Scientist: The surface our binder covers is mostly beta strands and their flanking loops, with hydrophobic side chains lying among charged ones. It belongs to the TSP C-terminal domain of human cartilage oligomeric matrix protein.

The target sequence is: RAFQTVVLDPEGDAQIDPNWVVLNQGREIVQTMNSDPGLAVGYTAFNGVDFEGTFHVNTVTDDDYAGFIFGYQDSSSFYVVMWKQMEQTYWQANPFRAVAEPGIQLKAVKSSTGPGEQLRNALWHTGDTESQVRLLWKDPRNVGWKDKKSYRWFLQHRPQVGYIRVRFYEGPELVADSNVVLDTTMRGGRLGVFCFSQENIIWANLRYRCNDTIP

The starting 90-residue minibinder is: QAYDYDLTLPLAGMSQEEALDEARALLRRAEERGASPSQIERAREIVALIRDPAYFERLRAALGPGGLPPSAYVSIHRSEFKSPAELEAE

A model of the two together, with the target as the first chain:
Amino acid sequence: RAFQTVVLDPEGDAQIDPNWVVLNQGREIVQTMNSDPGLAVGYTAFNGVDFEGTFHVNTVTDDDYAGFIFGYQDSSSFYVVMWKQMEQTYWQANPFRAVAEPGIQLKAVKSSTGPGEQLRNALWHTGDTESQVRLLWKDPRNVGWKDKKSYRWFLQHRPQVGYIRVRFYEGPELVADSNVVLDTTMRGGRLGVFCFSQENIIWANLRYRCNDTIP
Amino acid sequence: QAYDYDLTLPLAGMSQEEALDEARALLRRAEERGASPSQIERAREIVALIRDPAYFERLRAALGPGGLPPSAYVSIHRSEFKSPAELEAE
């Protein structure tokens, strides 16, 4: 199989599991369900990496999360870049009222409980959740993605110095830039894509290379 | 709000003293705005990292004069790709 699937709330008490489809000779990955949070994770682990890809929400239905991951060590330990279209309280929030804010967010996941209700709720929430998620950066413009628009991301990760930078483009236009985000939680890991409550997400033309260079 | 004291530092072109001033300003802002204990601790961690001259020199070397350049792997995204339905119609 081209990737490992991960269900981040395997109890299934809130939503259905993600459904992953590979199209166009492996050039596209589609997640078809309004689902619990989930990942499709590549098998190659990186120290320093440059990672880029395109994502596109191919529906006017729902307004939820799509994104990608890096530094994946296991289902309790990874970075996620995720993007919510509109503000929303999770309909089955527990153990606290989790509220998603619009705009691109970078989180460090270091979960003491792993996949399950607590991690699911922490992933929804825009903010820190003790023993689950640290919010490392939030795009201050608070702008959601647009239905049926393609966006290209560019990620740089240099674990040696804890350097993270993510940029997003809509066509030729730079629509978000984290600048330098310093975090040393993950010392590298695998790459992948992320979904939560959003159906018909298409990821395409994923490209990556090992890059430990210090300029 | 949490976003008013973003811990992201625009370090390009800064001396260690300037970067430290920015990190301390972010910590002060977080404390004044009542940021969560976790965010305050992260701000303190950043200050401690920047204060370490050996760490800062490695970071500056990684950033270069204007920050890390865009990825050496350059792929210009040409356009929006087709939906699964549009691809199937071809």
């Amino acid at each position: 199989r081209a990737f490992q699937t991960v269900v981040l709330d395997p109890e299934g008490d809130a939503q259905i599991d993600p459904n992953w489809v590979v199209l166009n000779q492996g050039r596209e990955i589609v997640q078809t369900m309004n689902s619990d949070p989930g990942l499709a994770v590549g098998y190659t682990a990186f120290n320093g990496v440059d990672f880029e890809g395109t994502f596109h929400v191919n529906t006017v239905t729902d307004d939820d999360y799509a994104g990608f991951i890096f530094g994946y060590q296991d289902s309790s330990s990874f970075y996620v870049v995720m993007w919510k279209q509109m503000e929303q309280t999770y309909w089955q929030a527990n153990p606290f009222r989790a509220v998603a804010e619009p705009g691109i967010q970078l989180k460090a996941v270091k979960s003491s409980t792993g996949p399950g209700e607590q991690l699911r709720n922490a992933l929804w929430h825009t903010g820190d959740t003790e023993s689950q998620v640290r919010l490392l950066w939030k795009d201050p413009r608070n702008v959601g993605w647009k239905d049926k628009k393609s966006y290209r991301w560019f990620l740089q990760h240099r674990p040696q110095v804890g350097y993270i930078r993510v940029r997003f483009y809509e066509g030729p236009e730079l629509v978000a830039d984290s600048n330098v985000v310093l975090d040393t939680t993950m010392r590298g890991g695998r790459l992948g894509v992320f979904c939560f409550s959003q159906e018909n997400i298409i990821w395409a033309n994923l490209r990556y290379r090992c890059n430990d260079t210090i300029p | 709000q949490a976003y008013d004291y973003d811990l992201t530092l625009p370090l390009a072109g800064m001396s260690q003293e300037e970067a430290l001033d920015e990190a301390r300003a972010l910590l002060r802002r977080a404390e004044e705005r009542g940021a969560s204990p976790s965010q305050i601790e992260r701000a303190r961690e950043i200050v401690a990292l920047i204060r370490d001259p050996a760490y800062f020199e490695r970071l500056r070397a990684a950033l270069g004069p204007g920050g890390l350049p865009p990825s050496a792997y350059v792929s210009i995204h040409r356009s929006e790709f087709k939906s699964p339905a549009e691809l199937e119609a071809e």

Colleague: Every structure and binding verdict here is a prediction from a modelled interface, not a measurement. Initially, binder L9 pairs backbones with target V180, helix 2 lies against target D128, R134 and L136, and helix 3 covers target V161, Y163 and L182. Each mutant is compared with the incumbent, the best design so far.

Scientist: Binder S71, in helix 4, rests against target D50. Does S71->D cost us any binding?

Colleague: No cost; predicted binding holds, and the incumbent stays. The aspartate can't be placed reliably, so contacts offer no explanation.

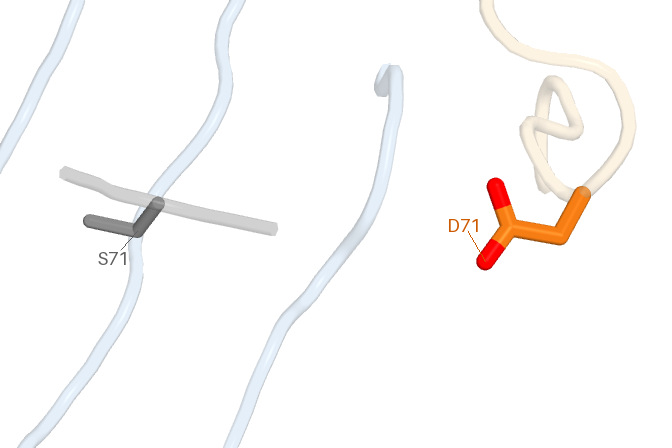
S71->D is overlaid with the old side chain gray and the new orange, while target residues, otherwise blue, are too distant to draw. Here and below, any dashes link polar atoms that lie close in one sampled model; the discussion ignores those that don't recur across predictions.

Scientist: Binder Y73, also in helix 4, touches target R209. Is Y73->E expected to enhance or reduce affinity?

Colleague: Expected to do neither, so we leave it out. Glutamate could pair with arginine, but the pose is too uncertain to say it does.

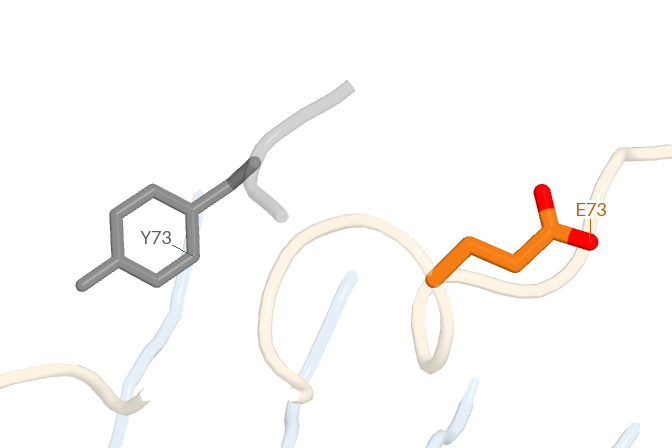
Y73->E is overlaid, with no target residue close enough to draw.

Scientist: Binder P84, in helix 5, has no steady partner. Does P84->M help, hurt, or come out neutral?

Colleague: Neutral in the prediction, with the methionine's placement unresolved. Proline stays.

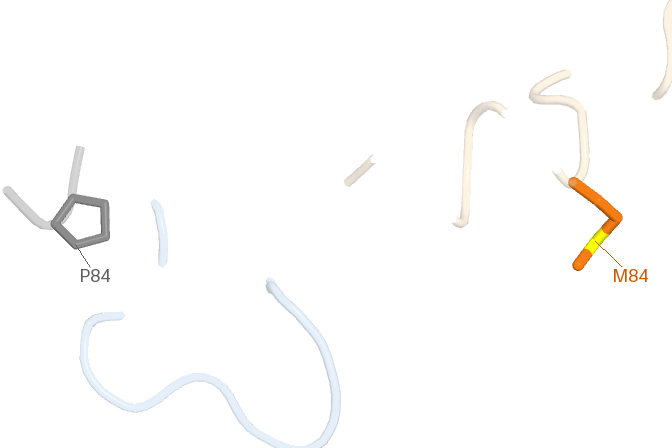
P84->M is overlaid, with no target residue in range.

Scientist: Back at binder S71, beside target D50, what's the effect of S71->T?

Colleague: Neutral, as modelled, and not kept. Threonine hydrogen-bonds to target D50 and touches R209, while binder P69 loses its backbone bond to target Q156. Gains and losses may cancel.

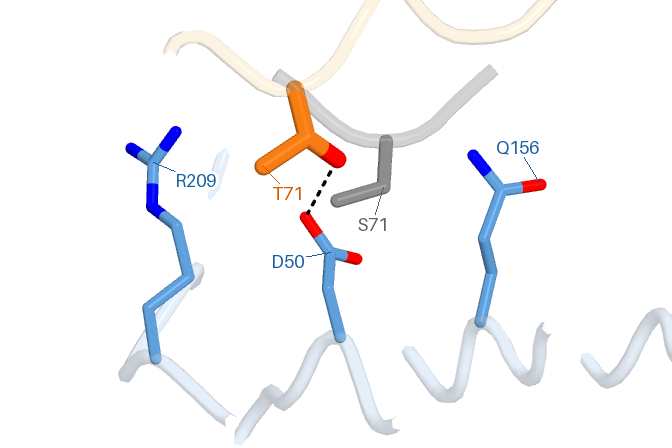
S71->T is shown with target D50, Q156 and R209.

Scientist: Does putting a ring at that same contact, S71->Y, cost us anything?

Colleague: No, computed binding is about level, and serine stays. The binder shifts, losing its backbone pairing with target V180, and tyrosine only grazes target N179 and V180. This position seems tolerant of quite different side chains.

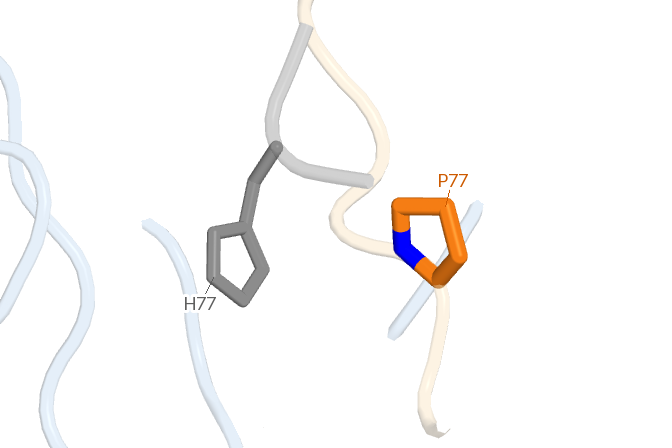
H77->P is overlaid, with no target residue nearby.

Scientist: Let me keep the order straight: H77->P comes before that tyrosine mutant. Binder H77, in helix 4, has no lasting target contact. Is the edit expected to enhance or reduce affinity?

Colleague: Expected to do neither, so histidine stays. Proline can disrupt a helix, but there is no dependable pose to interpret. S71->Y therefore follows on the unchanged starting design, and that is what it roughly matches.

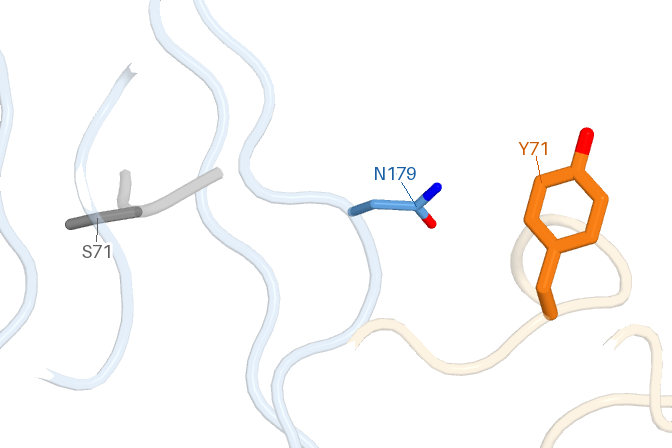
S71->Y is overlaid beside target N179.

Scientist: Binder L63 in helix 3 touches target Y163, binder loop residue L68 touches target Q156, R158 and Y163, and binder E80 in helix 4 has no steady partner. How do you rate L63->I, L68->W and E80->L together?

Colleague: They help slightly in the prediction, making this mutant the incumbent. In a shifted pose, isoleucine meets target Y163 and V180, tryptophan meets target D50 and Q156, and leucine reaches target L191 and L206. Added hydrophobic contact may be the reason, but no single edit can take credit.

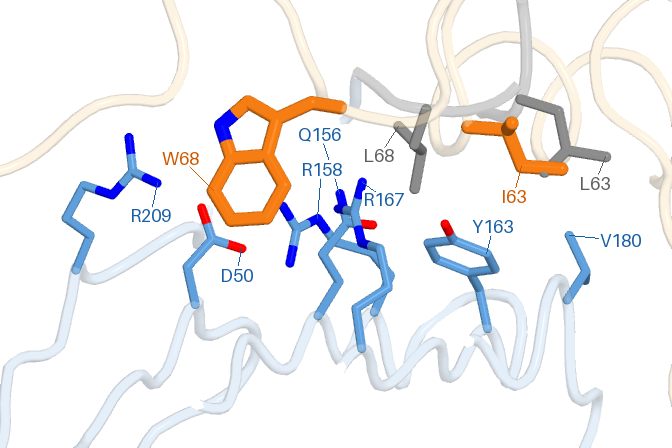
L68->W and L63->I are shown with target D50, Q156, R158, Y163 and V180.

Scientist: Binder Y55, in helix 3, lies against target V161 and hydrogen-bonds to its backbone. Binder S75 in helix 4 and K82 in a loop lack steady contacts. What's the effect of Y55->F, S75->N and K82->R?

Colleague: Probably negative, as computed, so none is kept. The pose moves, asparagine finds no partner, and arginine just brushes target A2. Phenylalanine still touches target V161 but lacks the hydroxyl for the hydrogen bond, a plausible cost that this mutant doesn't isolate.

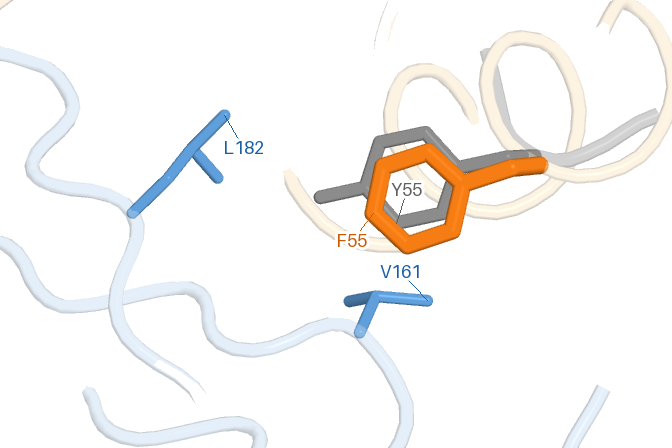
Y55->F is shown with target V161 and L182.

Scientist: Binder loop residue D6 hydrogen-bonds to target W137, binder A62 in helix 3 touches target P215, and binder R78 in helix 4 has no stable contact. Do D6->I, A62->Y and R78->Y cost us anything?

Colleague: Yes, predicted binding drops, and the incumbent stays. Isoleucine meets target L135 and W137, binder Y62 contacts target R158, Q160, V161 and I214, and binder Y78 reaches target Y208. But the binder shifts, and its E45 loses a salt bridge to target R134 while its I63 leaves target Y163 and V180. Those losses may outweigh the new packing.

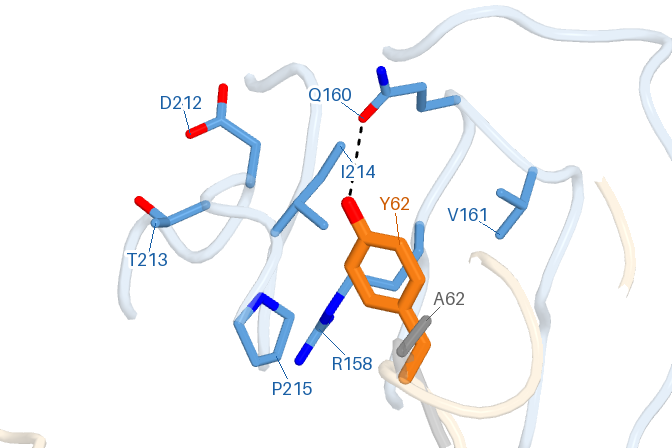
A62->Y is shown with target R158, Q160, V161, I214 and P215.

Scientist: Binder Q39, in helix 2, sits against target D128. Is Q39->E expected to enhance or reduce affinity?

Colleague: Expected to reduce it, so glutamine stays. The pose is uncertain, but repulsion between two neighbouring carboxylates is a reasonable inference.

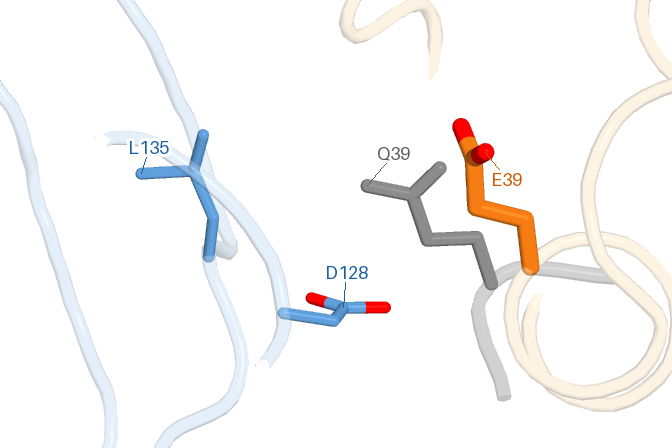
Q39->E is shown with target D128 and L135.

Scientist: Binder E41, on that helix, only skims target R134. Rate E41->W: helps, hurts, or neutral?

Colleague: It hurts in the model and is dropped. Tryptophan finds no steady partner, and the pose changes so that binder S36 and Q39 leave target D128, and binder S38 loses its bond to target R134. Disturbing that polar cluster likely matters.

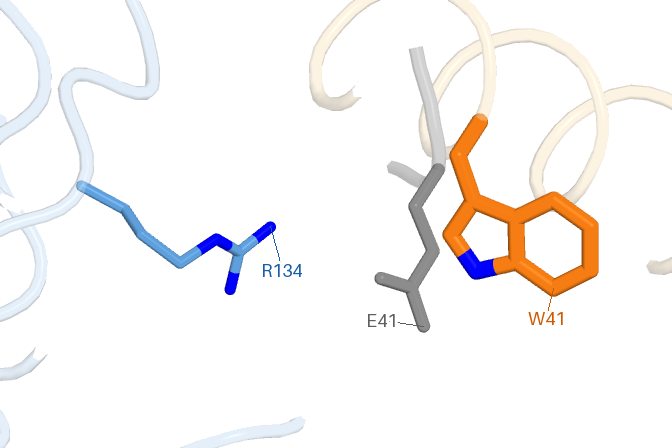
E41->W is shown with target R134.

Scientist: Binder L59 in helix 3 touches target Y163 and L182, binder W68 touches target D50 and Q156, and binder H77 remains unengaged. What's the effect of L59->V, W68->P and H77->P?

Colleague: Negative, by prediction, so all are discarded. With the binder repositioned, valine meets target V161 and L182, binder P68 hardly reaches target R167 and Y169, and binder P77 touches target Y208. Smaller side chains and a constrained backbone may fit less well, though H77->P alone is neutral on the starting design.

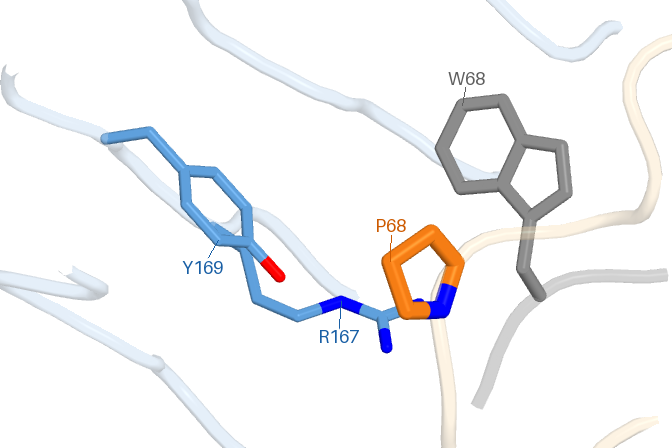
W68->P is overlaid beside target R167 and Y169.

Scientist: Binder S38, in helix 2, hydrogen-bonds to target R134. Does S38->E cost us binding?

Colleague: Yes, modelled binding weakens, and serine stays. No reliable pose emerges. Glutamate might seem suited to arginine, but target D128 is also close and may repel it.

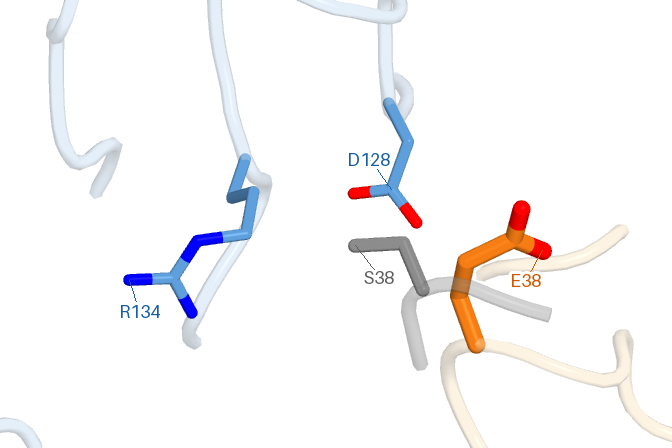
S38->E is shown with target D128 and R134.

Scientist: Binder Q16, in helix 1, makes no steady target contact. Is Q16->H expected to enhance or reduce affinity?

Colleague: Expected to enhance it slightly, and this becomes the incumbent. Histidine has no steady partner either, so its contacts don't explain the gain.

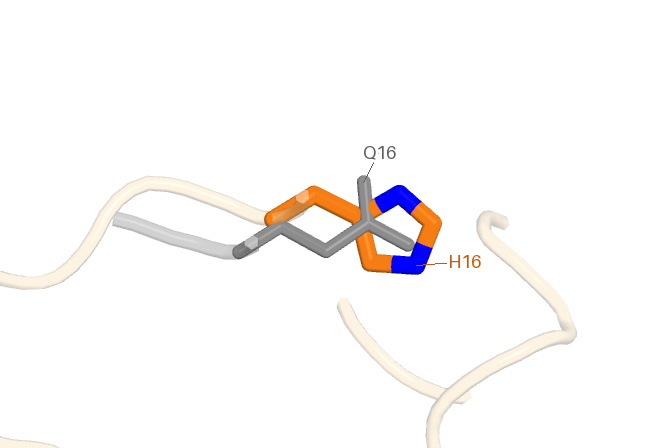
Q16->H is shown, with no target residue close enough to draw.

Scientist: Binder A61, in helix 3, grazes target I214 and P215. How do you rate A61->F?

Colleague: Neutral, as computed, and not carried forward. The ring settles on target T213 and P215, but the pose shifts and binder Q39 loses hydrogen bonds to target D128 and L135, perhaps an even trade.

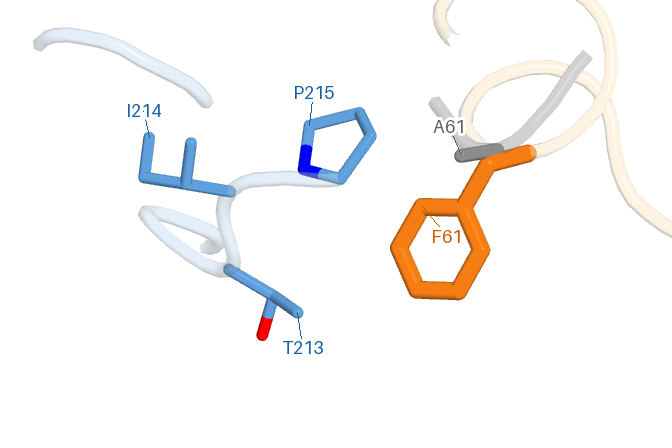
A61->F is shown with target T213, I214 and P215.

Scientist: Binder loop residue Y5 lies on target G127 and L135. What's the effect of Y5->L?

Colleague: Neutral in the prediction, so tyrosine stays. Leucine gives up those contacts, but binder Y3 picks up target E101, T126 and L135, possibly compensating.

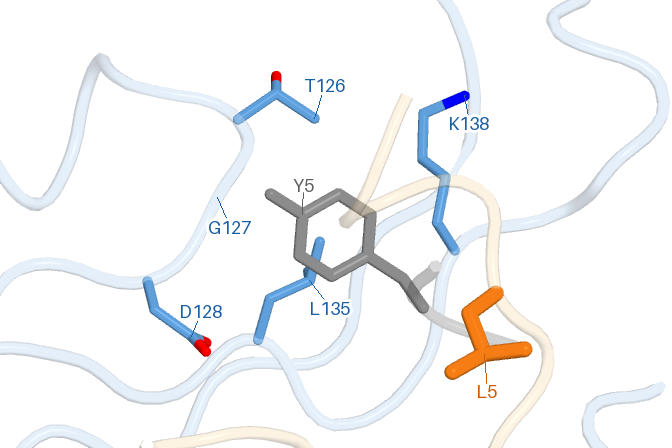
Y5->L is shown with target T126, G127, D128 and L135.

Scientist: Binder S38 now hydrogen-bonds to target D128. Binder R42, also in helix 2, lies along target R134 and L136, bonding to the latter's backbone, and binder R58 in helix 3 brushes target V161. Do S38->Y, R42->V and R58->V cost us anything?

Colleague: Yes, the predicted loss is large, and the incumbent stays. There's no trustworthy pose. Valine can't replace arginine's side-chain hydrogen bond, and tyrosine may crowd the serine's site, but the blame can't be divided.

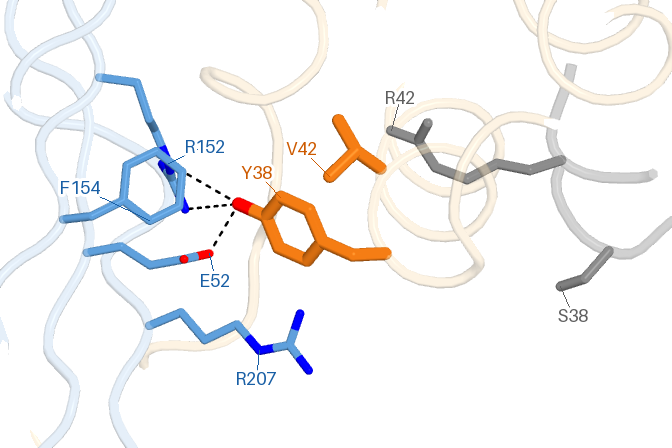
S38->Y and R42->V are overlaid with target E52, R152, F154 and R207.

Scientist: Binder I76, in helix 4, makes glancing contact with target Y208. Is I76->R expected to enhance or reduce affinity?

Colleague: Expected to enhance it greatly, giving a new incumbent. Arginine itself has no steady partner. The binder shifts, bringing its P69 onto target F154 and Y169 and its Y73 onto target F154. The benefit seems indirect: swapping a hydrophobic side chain for a charged one may favor a pose that covers those rings.

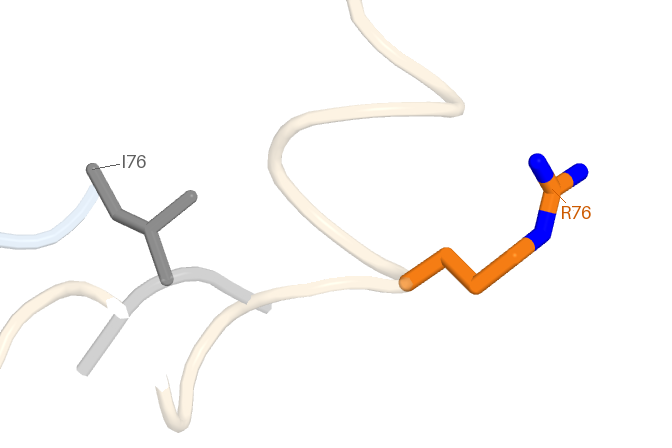
I76->R is overlaid, with no target residue in range.

Scientist: Which design is best overall?

Colleague: The one carrying L63->I, L68->W, E80->L, Q16->H and I76->R. Its modelled interface is confident, and its predicted binding is far better than the start's.

Its sequence is: QAYDYDLTLPLAGMSHEEALDEARALLRRAEERGASPSQIERAREIVALIRDPAYFERLRAAIGPGGWPPSAYVSRHRSLFKSPAELEAE

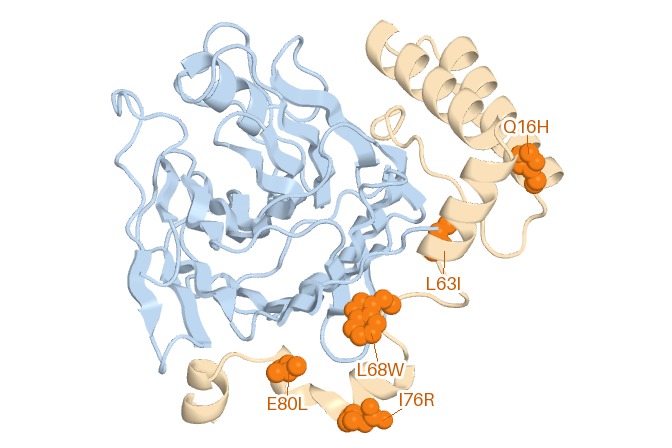
The whole complex shows the target pale blue, the binder pale orange, and side chains changed from the start as orange spheres.

Scientist: So what does this target want from a binder?

Colleague: The predictions favor a polar helix 2 against target D128, R134 and L136, with small hydrogen-bonding side chains at binder S36 and S38, a neutral amide at Q39 and a long arginine at R42. Nearby, binder L9 pairs backbones with target V180, while binder Y55, L59 and I63 supply hydrophobic cover for target V161, Y163 and L182, probably helped by the binder tyrosine's hydroxyl. They also favor rings at binder W68, P69, Y73 and F81 over the patch formed by target F154 and Y169, in the pose that comes with arginine at binder position 76.

They argue against acids at binder positions 38 and 39, tryptophan at 41, and added bulk that gains local packing at the expense of helix 2's polar contacts.